How does a binder grip a surface where greasy side chains lie among charges and exposed backbone? Covering the hydrophobic parts is favorable, but polar groups that lose their water need new partners. That is the problem posed by this site on an RNA polymerase sigma factor 70 region 4 type 2 domain-containing protein from Actinomycetes.

The target sequence: MTPAERVAFVLHDVFAVPFDEIADIVGRTPAASRQLAASARRRVERARRSRVSRAEHDEVVRAFAAAARTGDITRLVAVLDPDVVLRSDGGGVVTAARNPIFGADKVARFLFGALNKNPNATVLEQETPDGLGFALWDEGRIIGVVTLDVAADVVTDVRMMMNPHKLSLWN

The starting binder, a nanobody: EVQLVESGGGLVQPGRSLTLSCAASGFTFSSYIMGWYRQAPGKQRELVAAIDSRGTFYADSVKGRFTISRDNAKNSIYLQMNSLRPEDTALYYCAALDNKFGIALYWGQGTQVTVSS

Co-folded model of the target and the binder:
Amino acid sequence: MTPAERVAFVLHDVFAVPFDEIADIVGRTPAASRQLAASARRRVERARRSRVSRAEHDEVVRAFAAAARTGDITRLVAVLDPDVVLRSDGGGVVTAARNPIFGADKVARFLFGALNKNPNATVLEQETPDGLGFALWDEGRIIGVVTLDVAADVVTDVRMMMNPHKLSLWN
Amino acid sequence: EVQLVESGGGLVQPGRSLTLSCAASGFTFSSYIMGWYRQAPGKQRELVAAIDSRGTFYADSVKGRFTISRDNAKNSIYLQMNSLRPEDTALYYCAALDNKFGIALYWGQGTQVTVSS
């Protein structure tokens, strides 16, 4: 947790300081301060909870894929935490989000956009160190790897690795 | 009626090799991604290898040891498993996968592979 995230979380959630005052304290906008506090809150809650079992993780990840397959944004949003965060790494070579994407609707829309940009790719199940994830497979090669964090029957974090240099470890 | 019939499973010692076969019928074989899944005791089913006209895919745990191949004339796929380890012990399934989301639409009944001293 960054110092800014810690400050924003404590000031708002413990001491009920309004976000516009927190923004002045940390030198950020009120919207950015809300996102910092939400990120910090989620990290603290995750650190205090028991980890989900591998079977629970994989069940949610498969539900995520089934929802995505429908093409229906409402179904995909339903398997995402309202405060879900997506981070991606395109290595400057492949299109990826430059900054983290926050919130179920924006994350779902970004994910559908990525699928649409790769119409010939197949989403295959891929075991990762974090549990079940996905490989984007095209022309006999892995062109992306998706890893996921799960809590309370929803996806809380999505990490997309699209950087060709780093993908060599998977190919 | 769609059928996928696996064969070739058995008991082998670590370091040895085994070849699995799967014969498919009742669908247009070339229209699907064909794959091998496995399910070890107490674990969830996982994709091991897949093949279609674009090429092959392997789970990281089997790369360099397992080779998937197919014979369109016989509507069959094969899994050559070399350098077998105890952790390869599982029920192995042949599957036909959807072209976009790689979801297994048809499954075989499975063939057991046991790697033990």
């Amino acid at each position: 947790m960054t110092p800014a995230e810690r400050v924003a979380f404590v000031l708002h959630d413990v001491f009920a300081v309004p976000f516009d005052e927190i923004a002045d304290i940390v030198g950020r906008t009120p919207a950015a301060s809300r996102q910092l506090a939400a990120s910090a809150r989620r990290r603290v809650e995750r650190a205090r909870r028991s980890r989900v079992s591998r079977a629970e993780h994989d069940e949610v990840v498969r539900a995520f894929a089934a929802a995505a397959r429908t093409g229906d944004i409402t179904r995909l949003v339903a398997v995402l935490d309202p405060d879900v965060v997506l981070r991606s790494d395109g290595g400057g070579v492949v299109t990826a989000a430059r900054n983290p994407i926050f919130g179920a609707d924006k994350v779902a829309r970004f994910l559908f956009g990525a699928l649409n940009k790769n119409p010939n790719a197949t989403v295959l199940e891929q075991e990762t160190p974090d549990g079940l994830g996905f490989a984007l497979w095209d022309e006999g090669r892995i062109i992306g790897v998706v890893t996921l964090d799960v809590a309370a029957d929803v996806v809380t974090d999505v990490r997309m690795m699209m950087n060709p240099h780093k993908l060599s470890l998977w190919n | 009626e769609v059928q996928l019939v696996e064969s070739g499973g058995g008991l082998v010692q670590p370091g040895r090799s085994l070849t699995l076969s799967c014969a498919a019928s009742g669908f247009t074989f070339s229209s699907y991604i064909m794959g091998w899944y496995r399910q070890a005791p107490g674990k969830q089913r996982e994709l091991v290898a897949a093949i279609d006209s674009r090429g092959t895919f392997y789970a990281d745990s089997v790369k360099g040891r397992f080779t998937i191949s197919r014979d369109n004339a016989k509507n069959s796929i094969y899994l050559q498993m070399n350098s077998l380890r105890p952790e390869d012990t599982a029920l192995y399934y042949c599957a036909a996968l959807d072209n976009k989301f790689g979801i297994a639409l048809y499954w075989g009944q499975g063939t057991q592979v046991t790697v033990s001293s």

Numbering is sequential along each chain and follows no antibody scheme. The structures and effects on binding are computed, so treat them as presumably sensible guesses rather than measurements. Each mutant is made from, and compared with, the best design so far, the incumbent.

## I103Y

What happens if CDR3 trades an isoleucine for a tyrosine, I103Y? The mutant scores far below the starting design, which remains the incumbent. I103 rests against the target's R69, whereas the tyrosine version cannot be placed reliably. Perhaps the ring is too bulky to lie along that arginine.

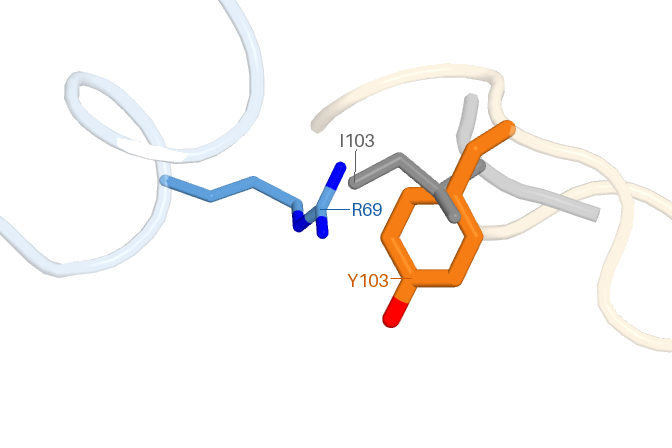
I103Y beside the target's R69, with the old side chain gray, the new one orange and the target residue blue. Throughout, dashed lines are the polar contacts of just the one model drawn; only those that persist from model to model count as bonds in the text.

## N99Q and K100G

Can CDR3 take a longer amide and give up a lysine, through N99Q and K100G? The pair is predicted to be very harmful, and leaves the binding mode uncertain. In the incumbent, N99's backbone hydrogen-bonds to the target's T122, while K100 bonds to the target backbone at N118, P119, A121 and V123. Glycine removes an amine well suited to carbonyl oxygens and may loosen the loop, though the substitutions are not separated here.

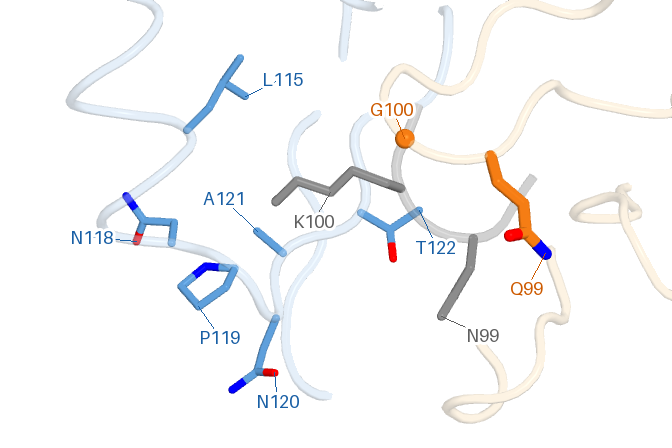
N99Q and K100G, with target residues L115 and N118 through T122.

## N99L

What about changing only that asparagine, with N99L? This is predicted to be harmless, but brings no gain, so N99 stays. Leucine keeps the hydrogen bond to the target's T122, and the binder's F57 picks up a contact with target A135. The tolerance probably arises because position 99 bonds through its backbone.

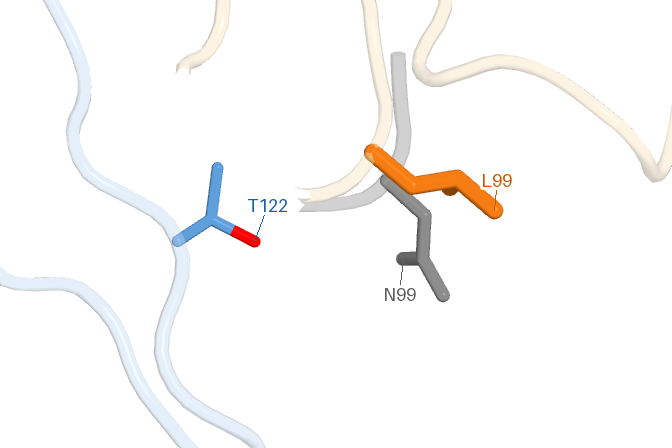
N99L next to the target's T122.

## D52N and F57Y

Suppose CDR2 loses a charge and gains a hydroxyl, with D52N and F57Y? The mutant scores above the incumbent, and both substitutions carry forward. Position 52 lies against the target's W137 before and after. Y57 keeps phenylalanine's contacts with target L124, W137 and I142, and adds hydrogen bonds to Q126 and the backbone of E125. Tyrosine seems to suit a hydrophobic patch with a polar rim, although D52N may share the credit.

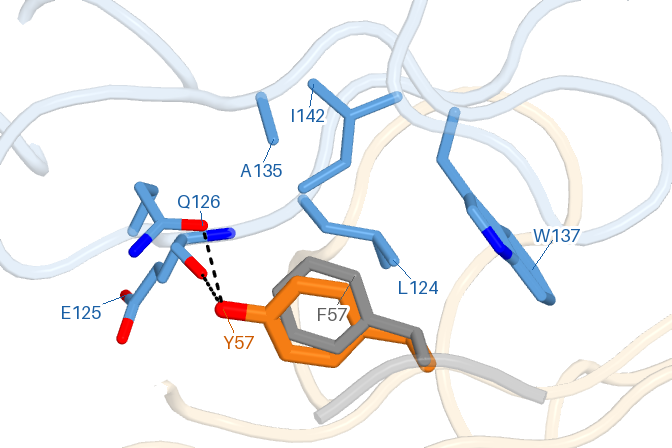
F57Y among target residues L124, E125, Q126, W137 and I142.

## F101Y and G102H

How does a hydroxyl fare in CDR3, when F101Y comes with G102H? Together they score far below the incumbent, with no dependable placement. F101 nestles among the target's A68, R69, L115 and V123, and G102 pairs backbone to backbone with V123. Burying a hydroxyl could be costly, and so could crowding a histidine against that strand.

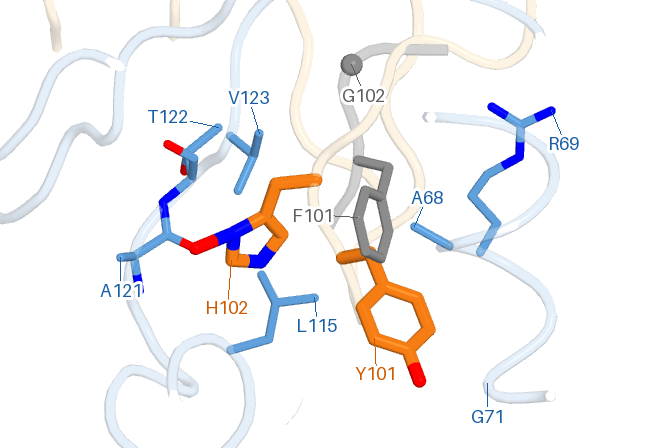
F101Y and G102H near target residues A68, R69, L115 and V123.

## L105D

What does an acid do further along CDR3, as L105D? It is predicted to be helpful, and joins D52N and F57Y in the incumbent. Leucine only grazes the target's R69, but aspartate forms a salt bridge with it. The binder's D98 already pairs with this arginine, whose broad, positive guanidinium group apparently accommodates another carboxylate.

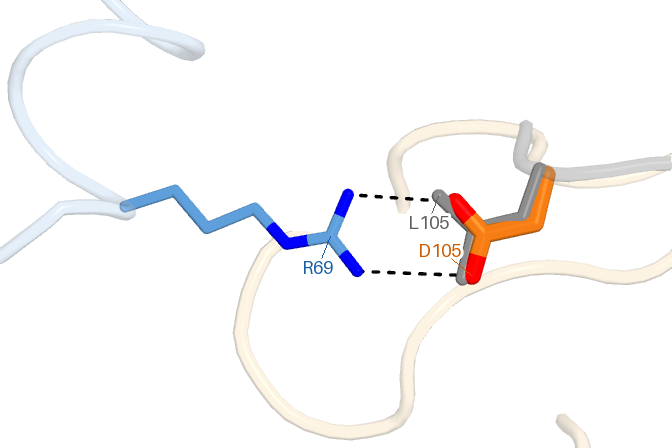
L105D beside the target's R69.

## T56G and L97T

What follows from trimming two loops, with T56G in CDR2 and L97T in CDR3? The result scores far below the incumbent. Position 56 loses its backbone hydrogen bond to the target's W137, and position 97 swaps a faint contact with target L124 for one with R69. Despite some new packing elsewhere, the binder's Y57 also loses its bond to target E125. A more flexible CDR2 could explain this, but L97T may contribute.

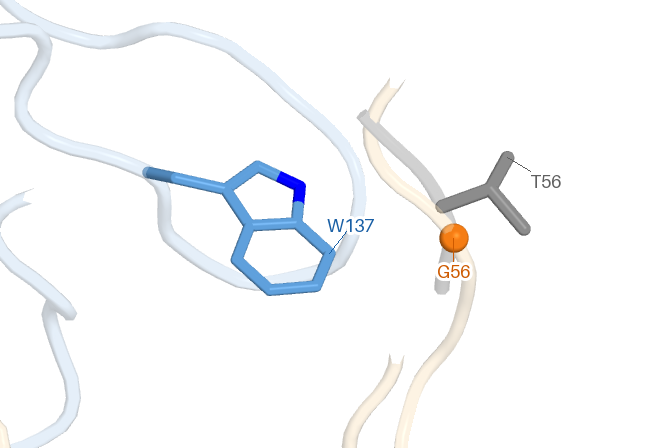
T56G next to the target's W137.

## A50L and I103D

Would another acid in CDR3, I103D, go well with a bulkier CDR2 residue, A50L? The combination is predicted to be very harmful, and yields no trustworthy complex. A50 just brushes the target's W137, while I103 now lies against target A65 and R69. Aspartate may be a poor replacement for that nonpolar contact even beside an arginine, or leucine may not fit at 50.

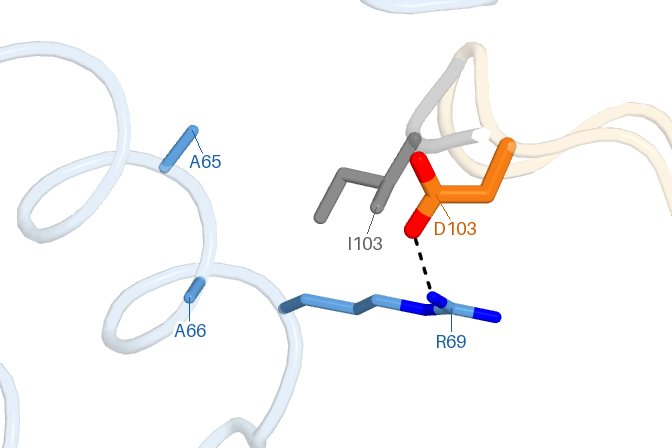
I103D with target residues A65, A66 and R69.

## Y57G

What if Y57G removes the CDR2 tyrosine's side chain altogether? This mutant scores far below the incumbent. The ring's packing and the hydrogen bonds to target E125 and Q126 disappear, leaving glycine skimming target W137, G140 and R141. The binder shifts and finds other contacts, which apparently cannot compensate.

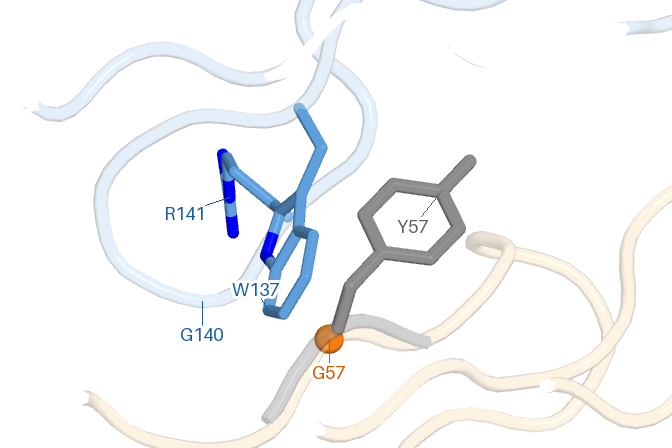
Y57G near target residues W137, G140 and R141, with the old binder laid onto the new pose.

## Y57R

Could a long, hydrogen-bonding side chain serve there, as in Y57R? The substitution is predicted to be very harmful. Arginine still touches the target's L124, W137 and I142, bonds to Q126, and even reaches the backbone of W170. Yet the bond to target E125 goes, as does that between binder T56 and target W137. A flexible, charged chain presumably covers this patch less well than a flat ring.

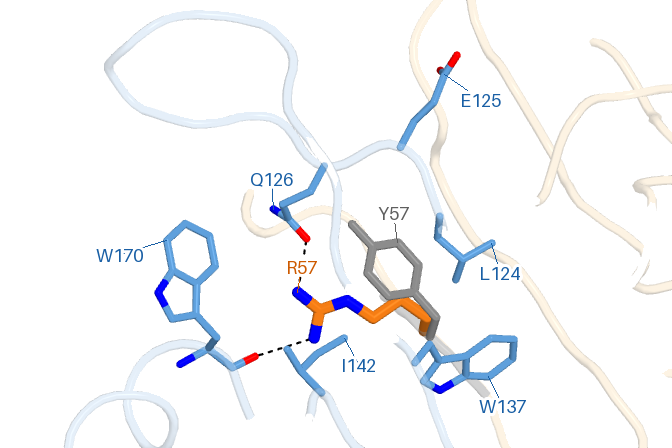
Y57R among target residues L124, E125, Q126, W137, I142 and W170.

## A50G and I103R

How about shrinking CDR2 with A50G while making CDR3 more positive with I103R? The pair scores far below the incumbent, and its position on the target is unresolved. A50 has little contact with target W137 to lose, whereas I103 sits on target A65 and R69. Repulsion between arginines is plausible, though glycine might also destabilize the binder.

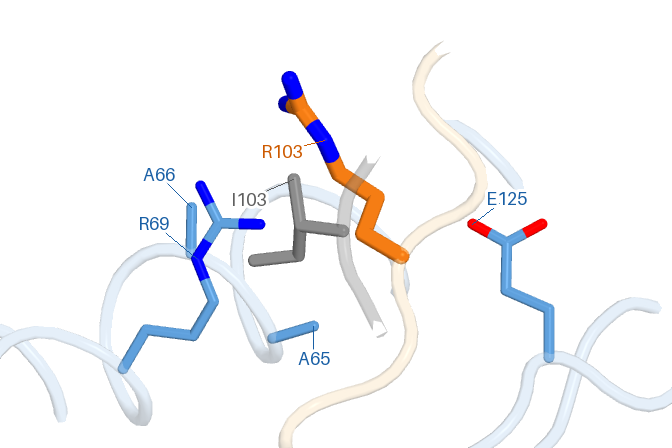
I103R with target residues A65, A66, R69 and E125.

## I33Q and R54H

What comes of I33Q in CDR1 together with R54H in CDR2? They are predicted to be harmful, though less so than the preceding pair. The binder's I33 leans on target T122 and W137, and its R54 on target E139, while both replacements make only glancing contacts. Hydrogen bonds from binder T56, Y57 and N99 are lost too. Giving up either hydrophobic packing or a positive charge near glutamate could be responsible.

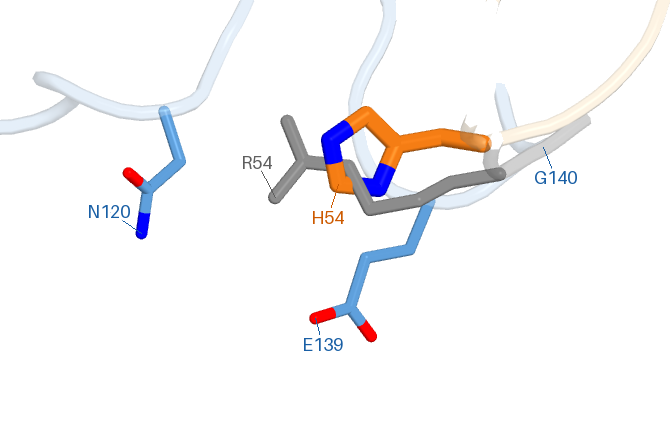
The binder's R54H beside target residues N120, E139 and G140.

## Y57K and L97Y

Can a tyrosine move from CDR2 to CDR3, through Y57K and L97Y? The mutant scores far below the incumbent, and no convincing complex emerges. L97 scarcely reaches the target's L124, whereas Y57 covers the patch around target W137. The earlier single substitutions at 57 make the missing ring a likely cause, without clearing L97Y.

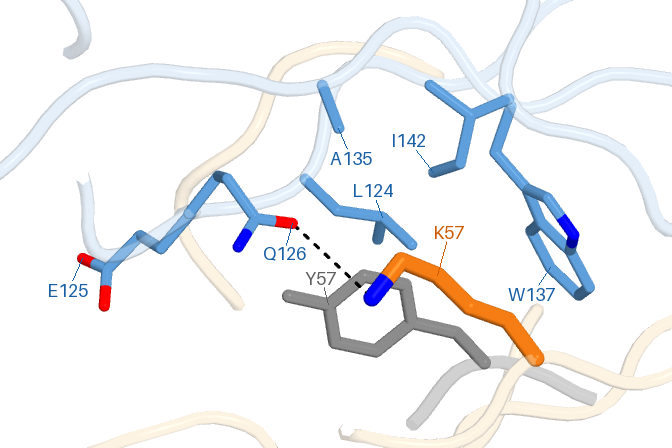
Y57K among target residues L124, Q126, W137 and I142.

## Y57H and K100I

What of a smaller ring in CDR2, Y57H, combined with K100I in CDR3? The prediction is that they are very harmful, with no reliable binding geometry. Histidine may fall short of tyrosine's partners, target E125 and Q126, and isoleucine has no amine to offer the target backbone around N118. Either loss might suffice.

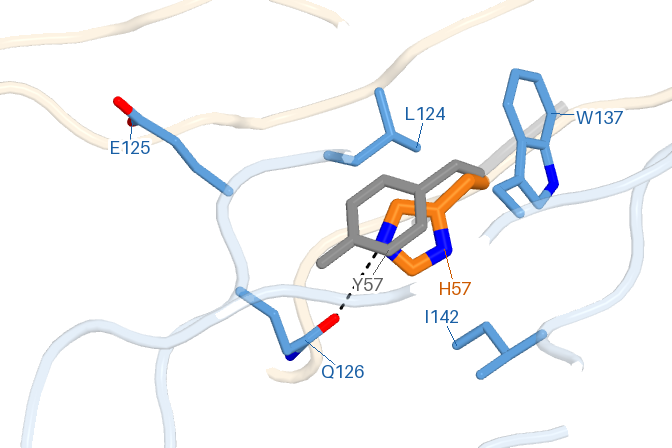
Y57H with target residues L124, E125, Q126, W137 and I142.

## L97Y and I103L

How does L97Y behave when its CDR3 companion is a swap of isomers, I103L? This mutant scores far below the incumbent. Y97 turns a faint touch on target L124 into packing and bonds to the backbone of E125. L103 keeps target A65 but leaves R69 for R62, E125 and F134. The binder shifts, its I33 losing target W137 and its framework Q44 losing target R54 and A55. With both gains and losses, the contacts do not clearly explain so large a drop.

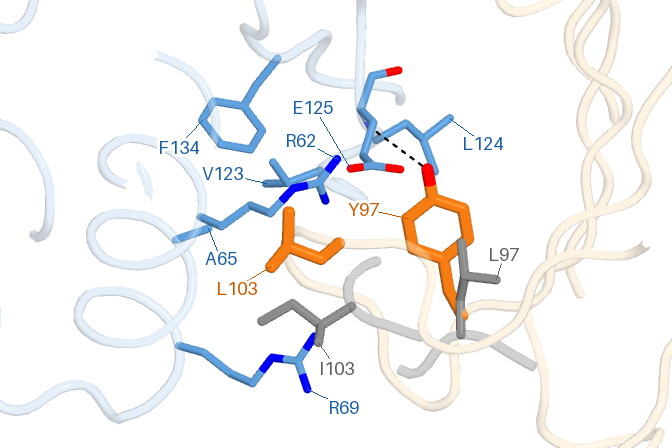
L97Y and I103L with target residues R62, A65, R69, L124, E125 and F134.

## What does this target want?

The best design carries D52N, F57Y and L105D. It scores above the start, and its interface is predicted with moderate confidence.

Its sequence: EVQLVESGGGLVQPGRSLTLSCAASGFTFSSYIMGWYRQAPGKQRELVAAINSRGTYYADSVKGRFTISRDNAKNSIYLQMNSLRPEDTALYYCAALDNKFGIADYWGQGTQVTVSS

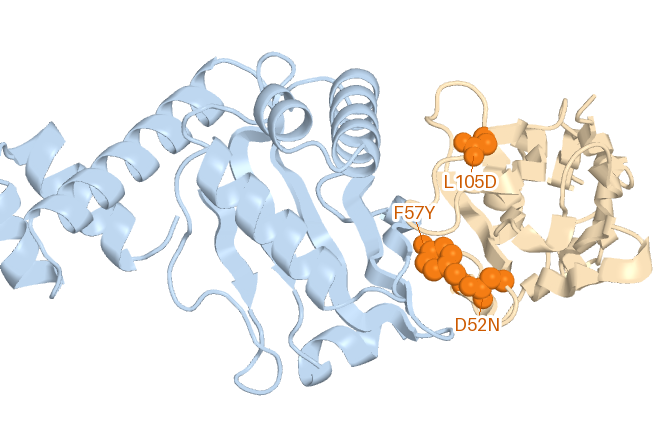
The whole final complex, with the target pale blue, the binder pale orange, and the side chains from D52N, F57Y and L105D as orange spheres.

In CDR2, the predictions favor tyrosine at 57, which covers the target's L124, W137 and I142 while hydrogen-bonding to E125 and Q126. The binder's I33, N52 and T56 also gather around that tryptophan.

In CDR3, they favor aspartate at 105, joining D98 at the target's R69. They also favor keeping lysine at 100 for the target backbone, phenylalanine at 101 and isoleucine at 103 for nonpolar packing, and glycine at 102 against the target strand, although 100 to 102 are changed only in paired substitutions. Position 99 works through its backbone and accepts leucine.

The clearest things to avoid are glycine or arginine at 57 and tyrosine at 103. More broadly, the predictions favor adding a matched polar partner while leaving the existing packing in place.